User: The target is a metalloregulator, a transcription factor of the ArsR/SmtB family from Alphaproteobacteria.

Target sequence: MNTDLAPEMEDMLRNVGEASEFLKKLANPNRLMIVCALVDGERSVRELEDTLGIRQPGLSQQIAELRDAGMIVGRKESKSVFYRLADERVERFITMMHDMFCRQAEPVRNAGGERISEKPPSTSSTKVPS

Starting minibinder, 87 residues: SPETPEERAARRARFRAIGRAFNDAIDEFERDAKALLREYREAIDALPPDDPDRREYRRLLRELERKYDELIANFRQVVDAFLAALS

A model of the two together, with the target as the first chain:
Amino acid sequence: MNTDLAPEMEDMLRNVGEASEFLKKLANPNRLMIVCALVDGERSVRELEDTLGIRQPGLSQQIAELRDAGMIVGRKESKSVFYRLADERVERFITMMHDMFCRQAEPVRNAGGERISEKPPSTSSTKVPS
Amino acid sequence: SPETPEERAARRARFRAIGRAFNDAIDEFERDAKALLREYREAIDALPPDDPDRREYRRLLRELERKYDELIANFRQVVDAFLAALS
């Protein structure tokens, strides 16, 4: 340990707190469905309603929470608003989660880039389509 | 074509296995975080008793411990929410 621990510990506190708030914003099934629907491109509010089946005003409330957190951004075009992902951490996190569920055989990795225990994860070599 | 009972059971078993894998990864992360925080505690305790920074380092460590607990709890909630969205 170097002799000046306070700046290092203060940086860790900030980083852990930011990661905690990030996960807290995504700890909602409706918000997760919205960000997952945006992973492949922008969607209008109408498209999100139709695809996700989330009733108003709940959809607007969840969109507002994501927008206020900086996770999505809106673009007005005529009578429609189109949303897209605006936070690279969300893009990376959702891509990781999506790959895990689509691949099934891939080892699990920790979020946020912290090194994981030396113990290797179990692996499966087989993917079988249904 | 409609999902058969066997296909539904297999899908649900797959989702449960994914949930277990996530929770195992979170448990491993929690162990690693606790080990790191323990290293800080030992380093702080090894400082001279009259070191003027000792109290501040202990305060920061307590705050780190609380924030790591919160992070882990929020991560488990994200996994639960994700599995709920897919079920």
């Amino acid at each position: 340990m170097n002799t000046d621990l306070a700046p290092e510990m203060e940086d860790m506190l900030r980083n852990v707190g930011e990661a905690s708030e990030f996960l807290k914003k995504l700890a909602n099934p409706n918000r997760l469905m919205i960000v997952c629907a945006l992973v492949d491109g922008e969607r209008s509010v109408r498209e999100l309603e139709d695809t996700l089946g989330i009733r108003q005003p709940g959809l607007s409330q969840q969109i507002a929470e994501l927008r206020d957190a900086g996770m999505i951004v809106g673009r007005k075009e005529s009578k429609s608003v189109f949303y897209r992902l605006a936070d690279e951490r969300v893009e990376r996190f959702i891509t990781m989660m999506h790959d895990m569920f689509c691949r099934q055989a891939e080892p699990v990795r920790n979020a946020g880039g912290e090194r994981i225990s030396e113990k290797p994860p179990s692996t499966s070599s087989t993917k079988v389509p249904s | 074509s409609p999902e058969t009972p066997e296909e539904r059971a297999a899908r649900r078993a797959r989702f449960r296995a994914i949930g277990r894998a996530f929770n195992d990864a979170i448990d491993e992360f929690e162990r690693d975080a606790k080990a790191l925080l323990r290293e800080y505690r030992e380093a702080i305790d090894a400082l001279p008793p009259d070191d003027p920074d000792r109290r501040e380092y202990r305060r920061l460590l307590r705050e780190l411990e609380r924030k790591y607990d919160e992070l882990i709890a929020n991560f488990r909630q994200v996994v639960d929410a994700f599995l709920a969205a897919l079920s």

What is the site like?

Reply: It is mostly helical and rich in hydrophobic side chains, taking in the target's N-terminal region and a later stretch around Met97 and Phe101. The binder meets it with two helices. Every structure and binding outcome here comes from computation, with nothing measured.

User: The first step makes four swaps in the binder: p.Asp32Leu, p.Glu56Lys, p.Leu61Val and p.Asn74Asp. Describe the change in predicted affinity.

Reply: Predicted affinity falls sharply, so the start remains the working design. On binder helix 2, Asp74 still hydrogen-bonds to target Ser20 but loses asparagine's bond to that residue's backbone, and the shorter Val61 nearly loses target Met9. Lys56 removes a like-charge pairing with target Glu10, while Leu32 only grazes target Lys119. The whole binder also shifts, so no single swap can be blamed.

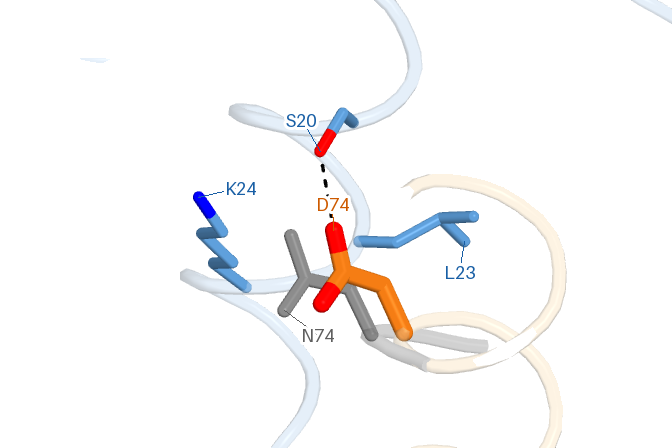
The p.Asn74Asp swap beside target Ser20, Leu23 and Lys24, with the old side chain gray, the new one orange and target residues blue. These views use one predicted model apiece and draw its polar contacts as dashes; the description keeps to bonds found in a majority of the models.

User: Is the variant with p.Arg14His and p.Tyr57Asp better, worse or the same for binding?

Reply: About the same, by prediction, and it is not kept. Binder Tyr57, on helix 2, touches target Leu5 and Ala6 and hydrogen-bonds to the Leu5 backbone; aspartate trades all that for contact with target Met9. On helix 1, His14 just brushes target Met100, where arginine has no steady partner.

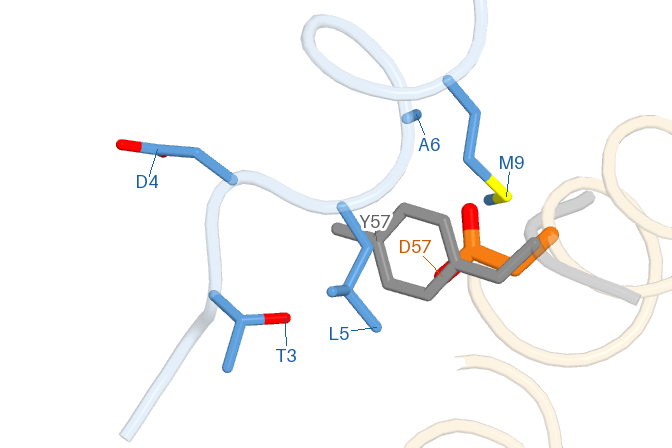
The p.Tyr57Asp swap near target Leu5, Ala6 and Met9.

User: After p.Pro2Asn and p.Phe15Val, how well does this binder bind?

Reply: Probably about as well as before, the predictions say, so the working design stands. Neither binder position, one in a loop and one on helix 1, steadily touches the target before or after. Target Phe101 loses binder Phe22, Phe82 and Leu86 and gains Arg14, with little net effect.

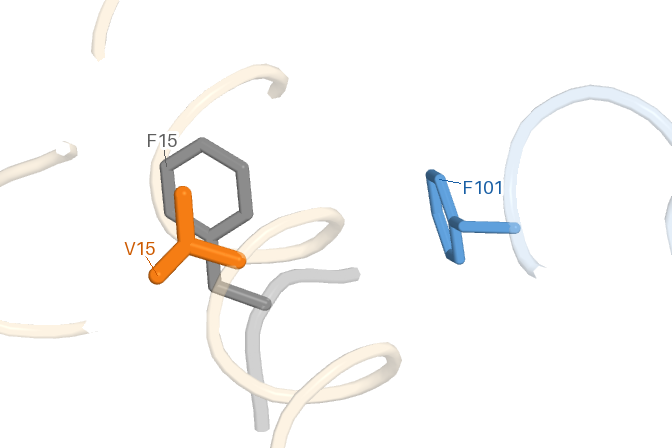
The p.Phe15Val swap with target Phe101.

User: Would you expect p.Arg14His with p.Ala85Met to loosen the binder's hold?

Reply: No, the predicted hold tightens, and this becomes the working design. Near the end of binder helix 2, Ala85 touches target Pro29 and Met33. Methionine gives up Pro29 but reaches across Leu32, Met33 and Cys36, a hydrophobic patch that plausibly suits a long, flexible side chain. Binder His14 also meets target Gln104, so either swap may contribute.

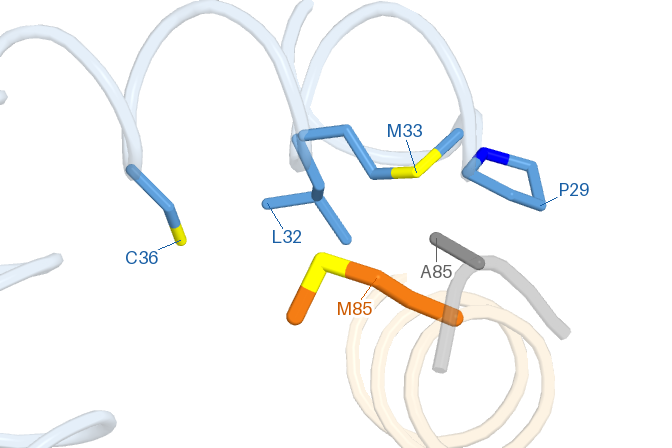
The p.Ala85Met swap among target Pro29, Leu32, Met33 and Cys36.

User: Do p.Glu63Gln and p.Ala81Lys weaken or strengthen binding?

Reply: They weaken predicted binding and are dropped. On binder helix 2, Gln63 touches target Leu13 just as glutamate does. Ala81 lies against target Ala27, Asn28 and Pro29, whereas lysine keeps only Ala27, and binder Met85 loses target Cys36. A charged tip may fit this largely nonpolar spot poorly, though lysine is not tested alone.

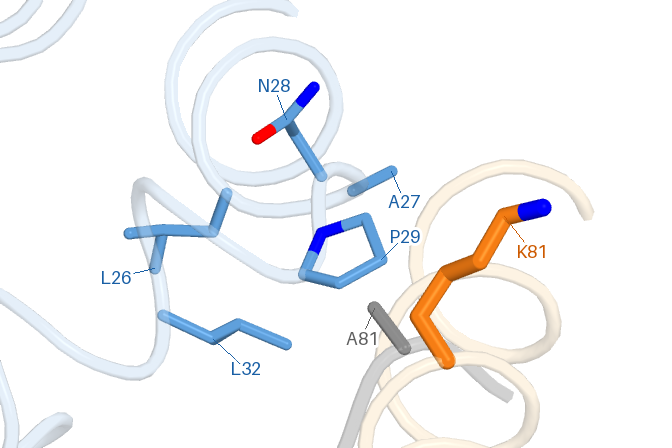
The p.Ala81Lys swap near target Ala27, Asn28 and Pro29.

User: What's the verdict on p.Ile18Thr, p.Glu63Arg, p.Lys67Ala and p.Ala81Leu?

Reply: Favourable: predicted binding improves, and all four join the working design. Binder Leu81 keeps alanine's contacts and adds target Leu32, as suits an uncharged, hydrophobic side chain. On helix 1, Thr18 retains isoleucine's contact with target Phe101 and adds a hydrogen bond to the target's Met100 backbone, which binder His14 now bonds to as well. Arg63 still touches target Leu13, while Ala67 gives up Leu13 and keeps Val16. The credit cannot be divided among them.

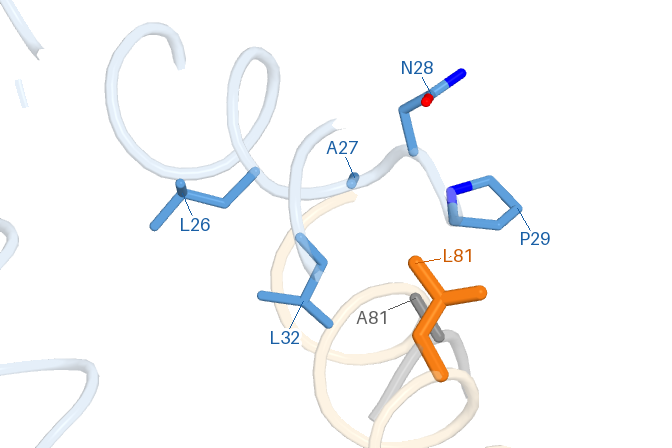
The p.Ala81Leu swap near target Ala27, Asn28, Pro29 and Leu32.

User: Describe the change in predicted affinity from p.Phe15Val with p.Leu83Val.

Reply: Predicted affinity rises, and both swaps are carried forward. Binder positions 15 and 83, on opposite helices, each touch target Phe101 before and after, so the contacts do not explain the gain. Smaller side chains may let that ring settle more comfortably. Val15 accompanies no gain in the third step, so its partner swap or the changed surroundings may matter.

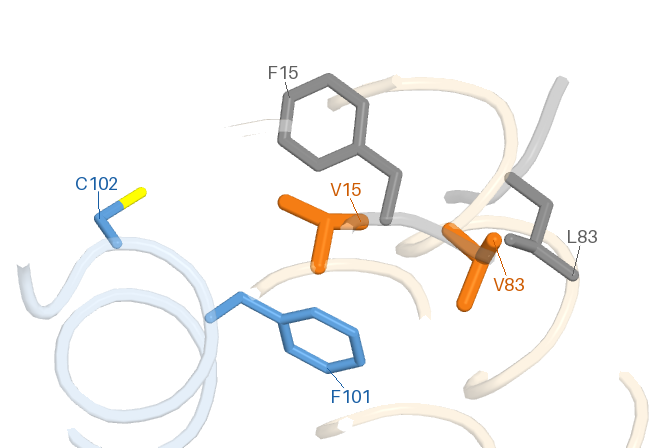
The p.Phe15Val and p.Leu83Val swaps beside target Phe101 and Cys102.

User: Is the variant with p.Glu70Tyr and p.Phe82Ile better, worse or the same?

Reply: Worse in the prediction, so it is set aside. Binder Phe82, on helix 2, spans target Leu32, Cys36, Ile94, Met97 and Phe101. The shorter, branched isoleucine reaches only Met97 and Phe101, probably leaving this hydrophobic pocket underfilled. Position 70 merely skims target Ser20 either way, and binder His14 loses its contact with target Arg103.

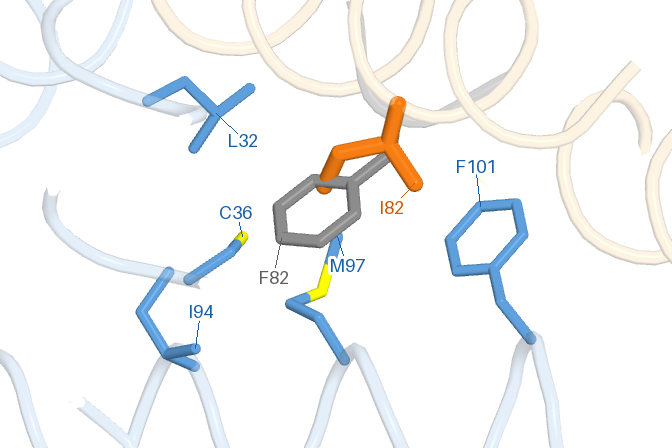
The p.Phe82Ile swap among target Leu32, Cys36, Ile94, Met97 and Phe101.

User: After p.Ala17Ser and p.Leu71Tyr, how well does it bind?

Reply: Probably about as well as before, going by the model, and neither swap is kept. Binder position 17 stays clear of the target. Midway along helix 2, Tyr71 retains leucine's contacts with target Val16, Ala19 and Ser20 and adds Leu23. Losses elsewhere, of binder Ala67 with target Val16 and binder His14 with target Arg103, may offset that addition.

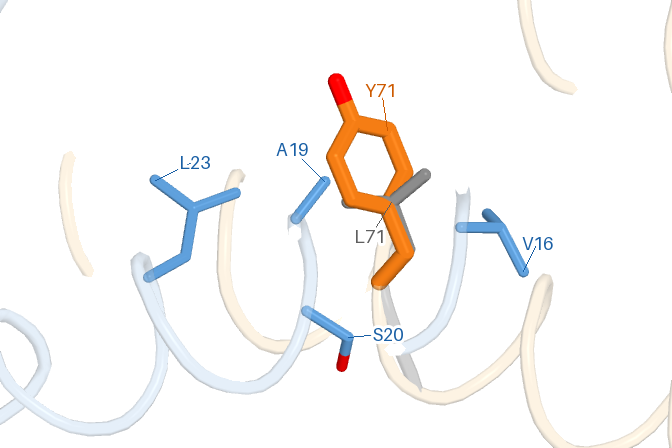
The p.Leu71Tyr swap beside target Val16, Ala19, Ser20 and Leu23.

User: Would you expect p.Ala67Val and p.Leu71Val to loosen the hold?

Reply: No, the predicted hold is essentially unchanged, as is the working design. Binder Val67 touches target Val16 as alanine does. Val71 keeps leucine's neighbours, though its backbone no longer hydrogen-bonds to target Ser20, and a few contacts elsewhere slip. With valine, leucine and tyrosine faring alike, position 71 seems tolerant of size.

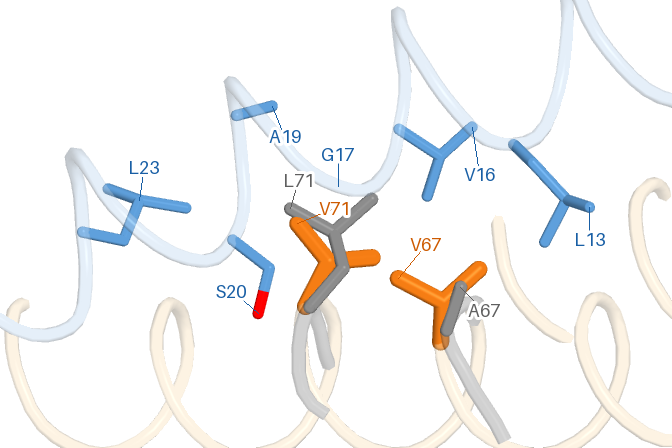
The p.Leu71Val and p.Ala67Val swaps near target Val16, Ala19 and Ser20.

User: Do p.Leu36Trp, p.Asp51Ile, p.Leu81Tyr and p.Phe82Tyr weaken or strengthen binding?

Reply: They are predicted to weaken it, and none is retained. Binder Tyr81 loses target Leu32, Tyr82 loses target Ile94, and nearby Gln77 loses its hydrogen bond to the target's Ala27 backbone. A rigid ring at 81 or a polar hydroxyl at 82 may suit these hydrophobic surfaces poorly, but neither is isolated. On helix 1, Trp36 touches target Met12 as leucine does, while loop position 51 makes no steady contact.

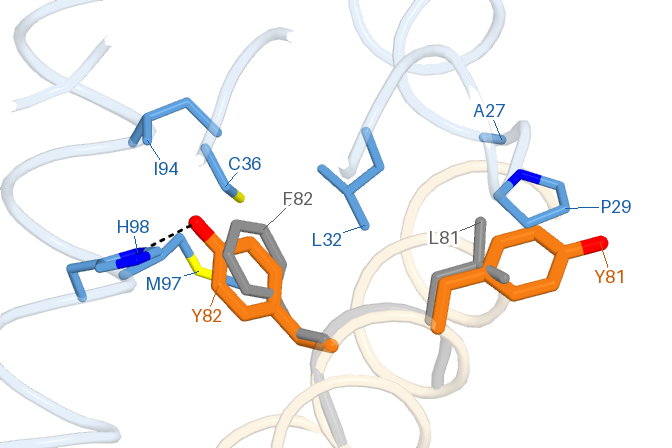
The p.Phe82Tyr and p.Leu81Tyr swaps near target Pro29, Leu32, Cys36, Ile94 and Met97.

User: What's the verdict on p.Leu60Ile and p.Phe75Tyr?

Reply: Neutral: predicted binding holds, and the working design stays. Both are conservative swaps on binder helix 2. Ile60 keeps target Ala6, Met9 and Glu10, and Tyr75 keeps target Leu23 and Phe93, so there appears to be room for a hydroxyl on this ring.

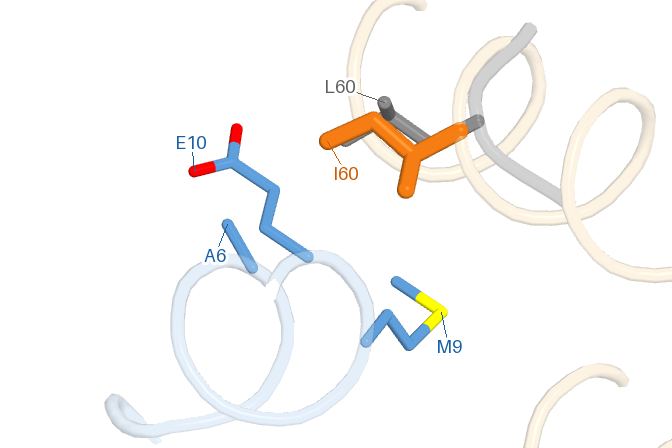
The p.Leu60Ile swap beside target Ala6, Met9 and Glu10.

User: Describe the change in predicted affinity from p.Thr18Asp, p.Phe22Asn, p.Asn74Gly and p.Phe75His.

Reply: Predicted affinity falls steeply, and the set is discarded. On binder helix 1, Phe22 covers target Met97, Met100 and Phe101, which the small, polar asparagine hardly reaches. Asp18 loses threonine's hydrogen bond to the target's Met100 backbone. On helix 2, His75 loses target Phe93, and Gly74 gives up the bonds to target Ser20; glycine also tends to destabilize helices. Lost hydrophobic coverage is a likely cause, although four simultaneous swaps leave it uncertain.

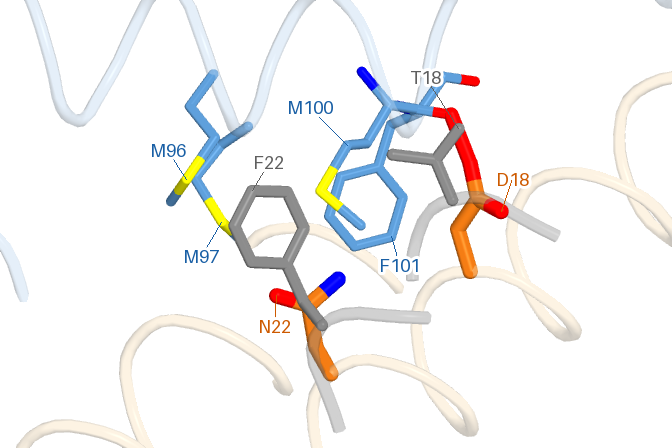
The p.Thr18Asp and p.Phe22Asn swaps facing target Met97, Met100 and Phe101.

User: Is the variant with p.Ala10Val and p.Val83Ile better, worse or the same?

Reply: The same, as modelled, so it is not adopted. Binder position 10, on helix 1, has no steady target partner with either side chain. Ile83 rests against target Phe101 as valine does, suggesting that either beta-branched residue fits.

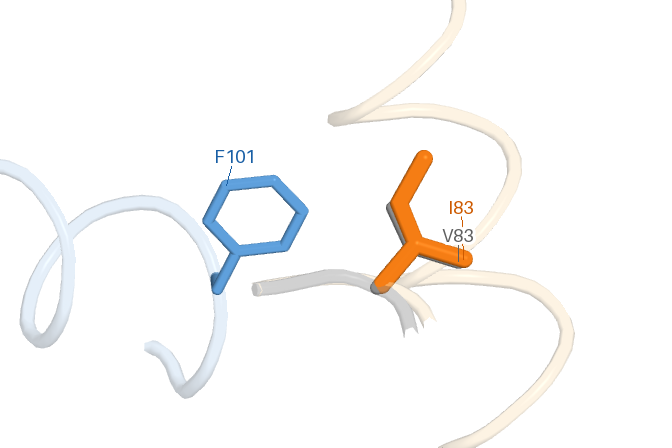
The p.Val83Ile swap beside target Phe101.

User: After p.Tyr57Asp and p.Asn74Leu, how well does it bind?

Reply: Probably about as well as before in the predictions, leaving the working design in place. Binder Leu74 cannot make asparagine's hydrogen bonds to target Ser20, but lies against Ser20, Leu23 and Lys24. Asp57 again trades target Leu5 and Ala6 for Met9. The Ser20 bonds therefore look dispensable, though nonpolar contact or a new salt bridge from binder Glu70 to target Lys24 may compensate.

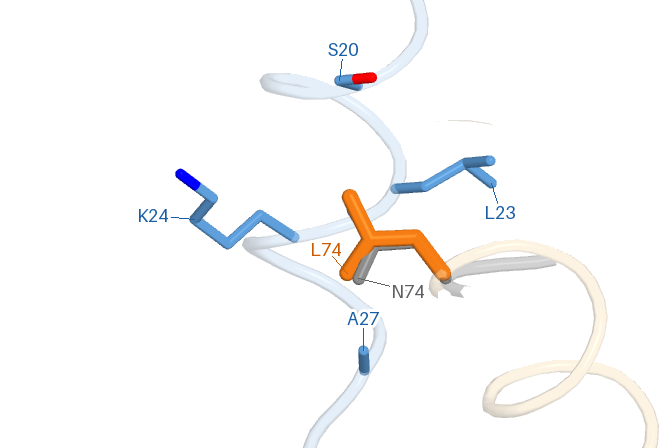
The p.Asn74Leu swap near target Ser20, Leu23 and Lys24.

User: Would you expect p.Asp51Asn and p.Phe82Met to loosen the hold?

Reply: No, the computed hold is about the same, and the swaps are not kept. Binder loop position 51 remains out of contact. Met82 loses target Ile94 but still reaches Leu32, Cys36, Met97 and Phe101, and binder helix 1 gains contacts with the target's tail. Tyrosine at 82 keeps those same partners in a variant predicted to bind less well, so nonpolar character may matter alongside reach.

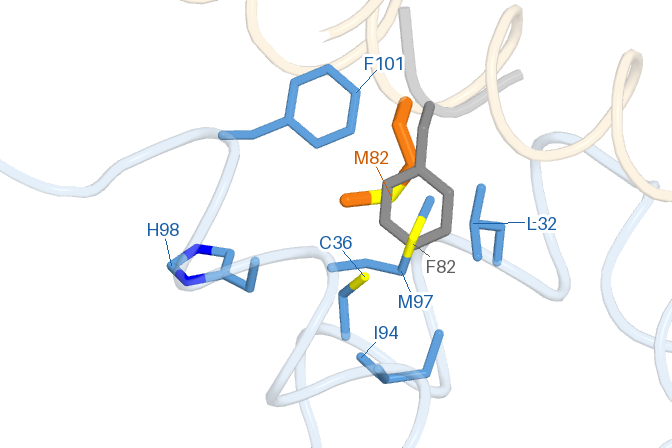
The p.Phe82Met swap among target Leu32, Cys36, Ile94, Met97 and Phe101.

User: Which design is best overall?

Reply: The working design from the seventh step, which has a confidently modelled interface and is predicted to bind far better than the start. It carries p.Arg14His, p.Phe15Val, p.Ile18Thr, p.Glu63Arg, p.Lys67Ala, p.Ala81Leu, p.Leu83Val and p.Ala85Met.

Final sequence: SPETPEERAARRAHVRATGRAFNDAIDEFERDAKALLREYREAIDALPPDDPDRREYRRLLRRLERAYDELIANFRQVVDLFVAMLS

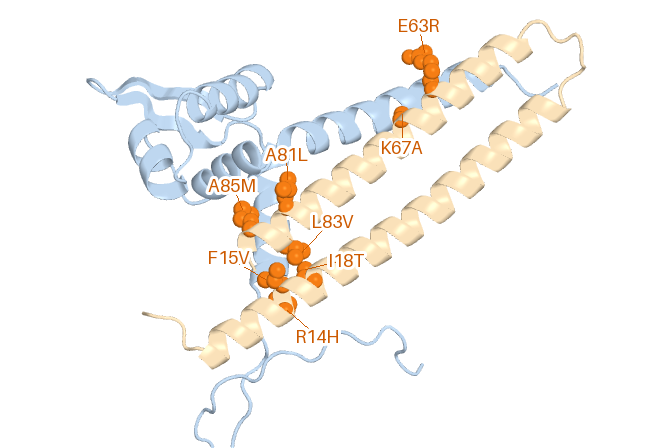
The whole final complex, with the target pale blue, the binder pale orange and side chains that differ from the start as orange spheres.

User: What does this target want from a binder?

Reply: The predictions favour hydrophobic coverage from Pro29 to Cys36 and around Met97 and Phe101 of the target. On the binder, that means leucine at 81, phenylalanine or methionine at 82, methionine at 85 and phenylalanine at 22. Compact side chains at 15 and 83 flank target Phe101, while His14 and Thr18 offer hydrogen bonds to the nearby target backbone.

Binder Tyr40, Leu60, Leu64, Tyr68 and Val78 extend the contact along the target's N-terminal region, with phenylalanine or tyrosine at 75. Binder positions 57 and 71 look tolerant, and 74 accepts asparagine or leucine.

The predictions disfavour variants with lysine or tyrosine at 81, isoleucine or tyrosine at 82, aspartate or glycine at 74, or polar replacements for the rings at 22 and 75. Because every step combines swaps, these preferences for single positions remain inferences.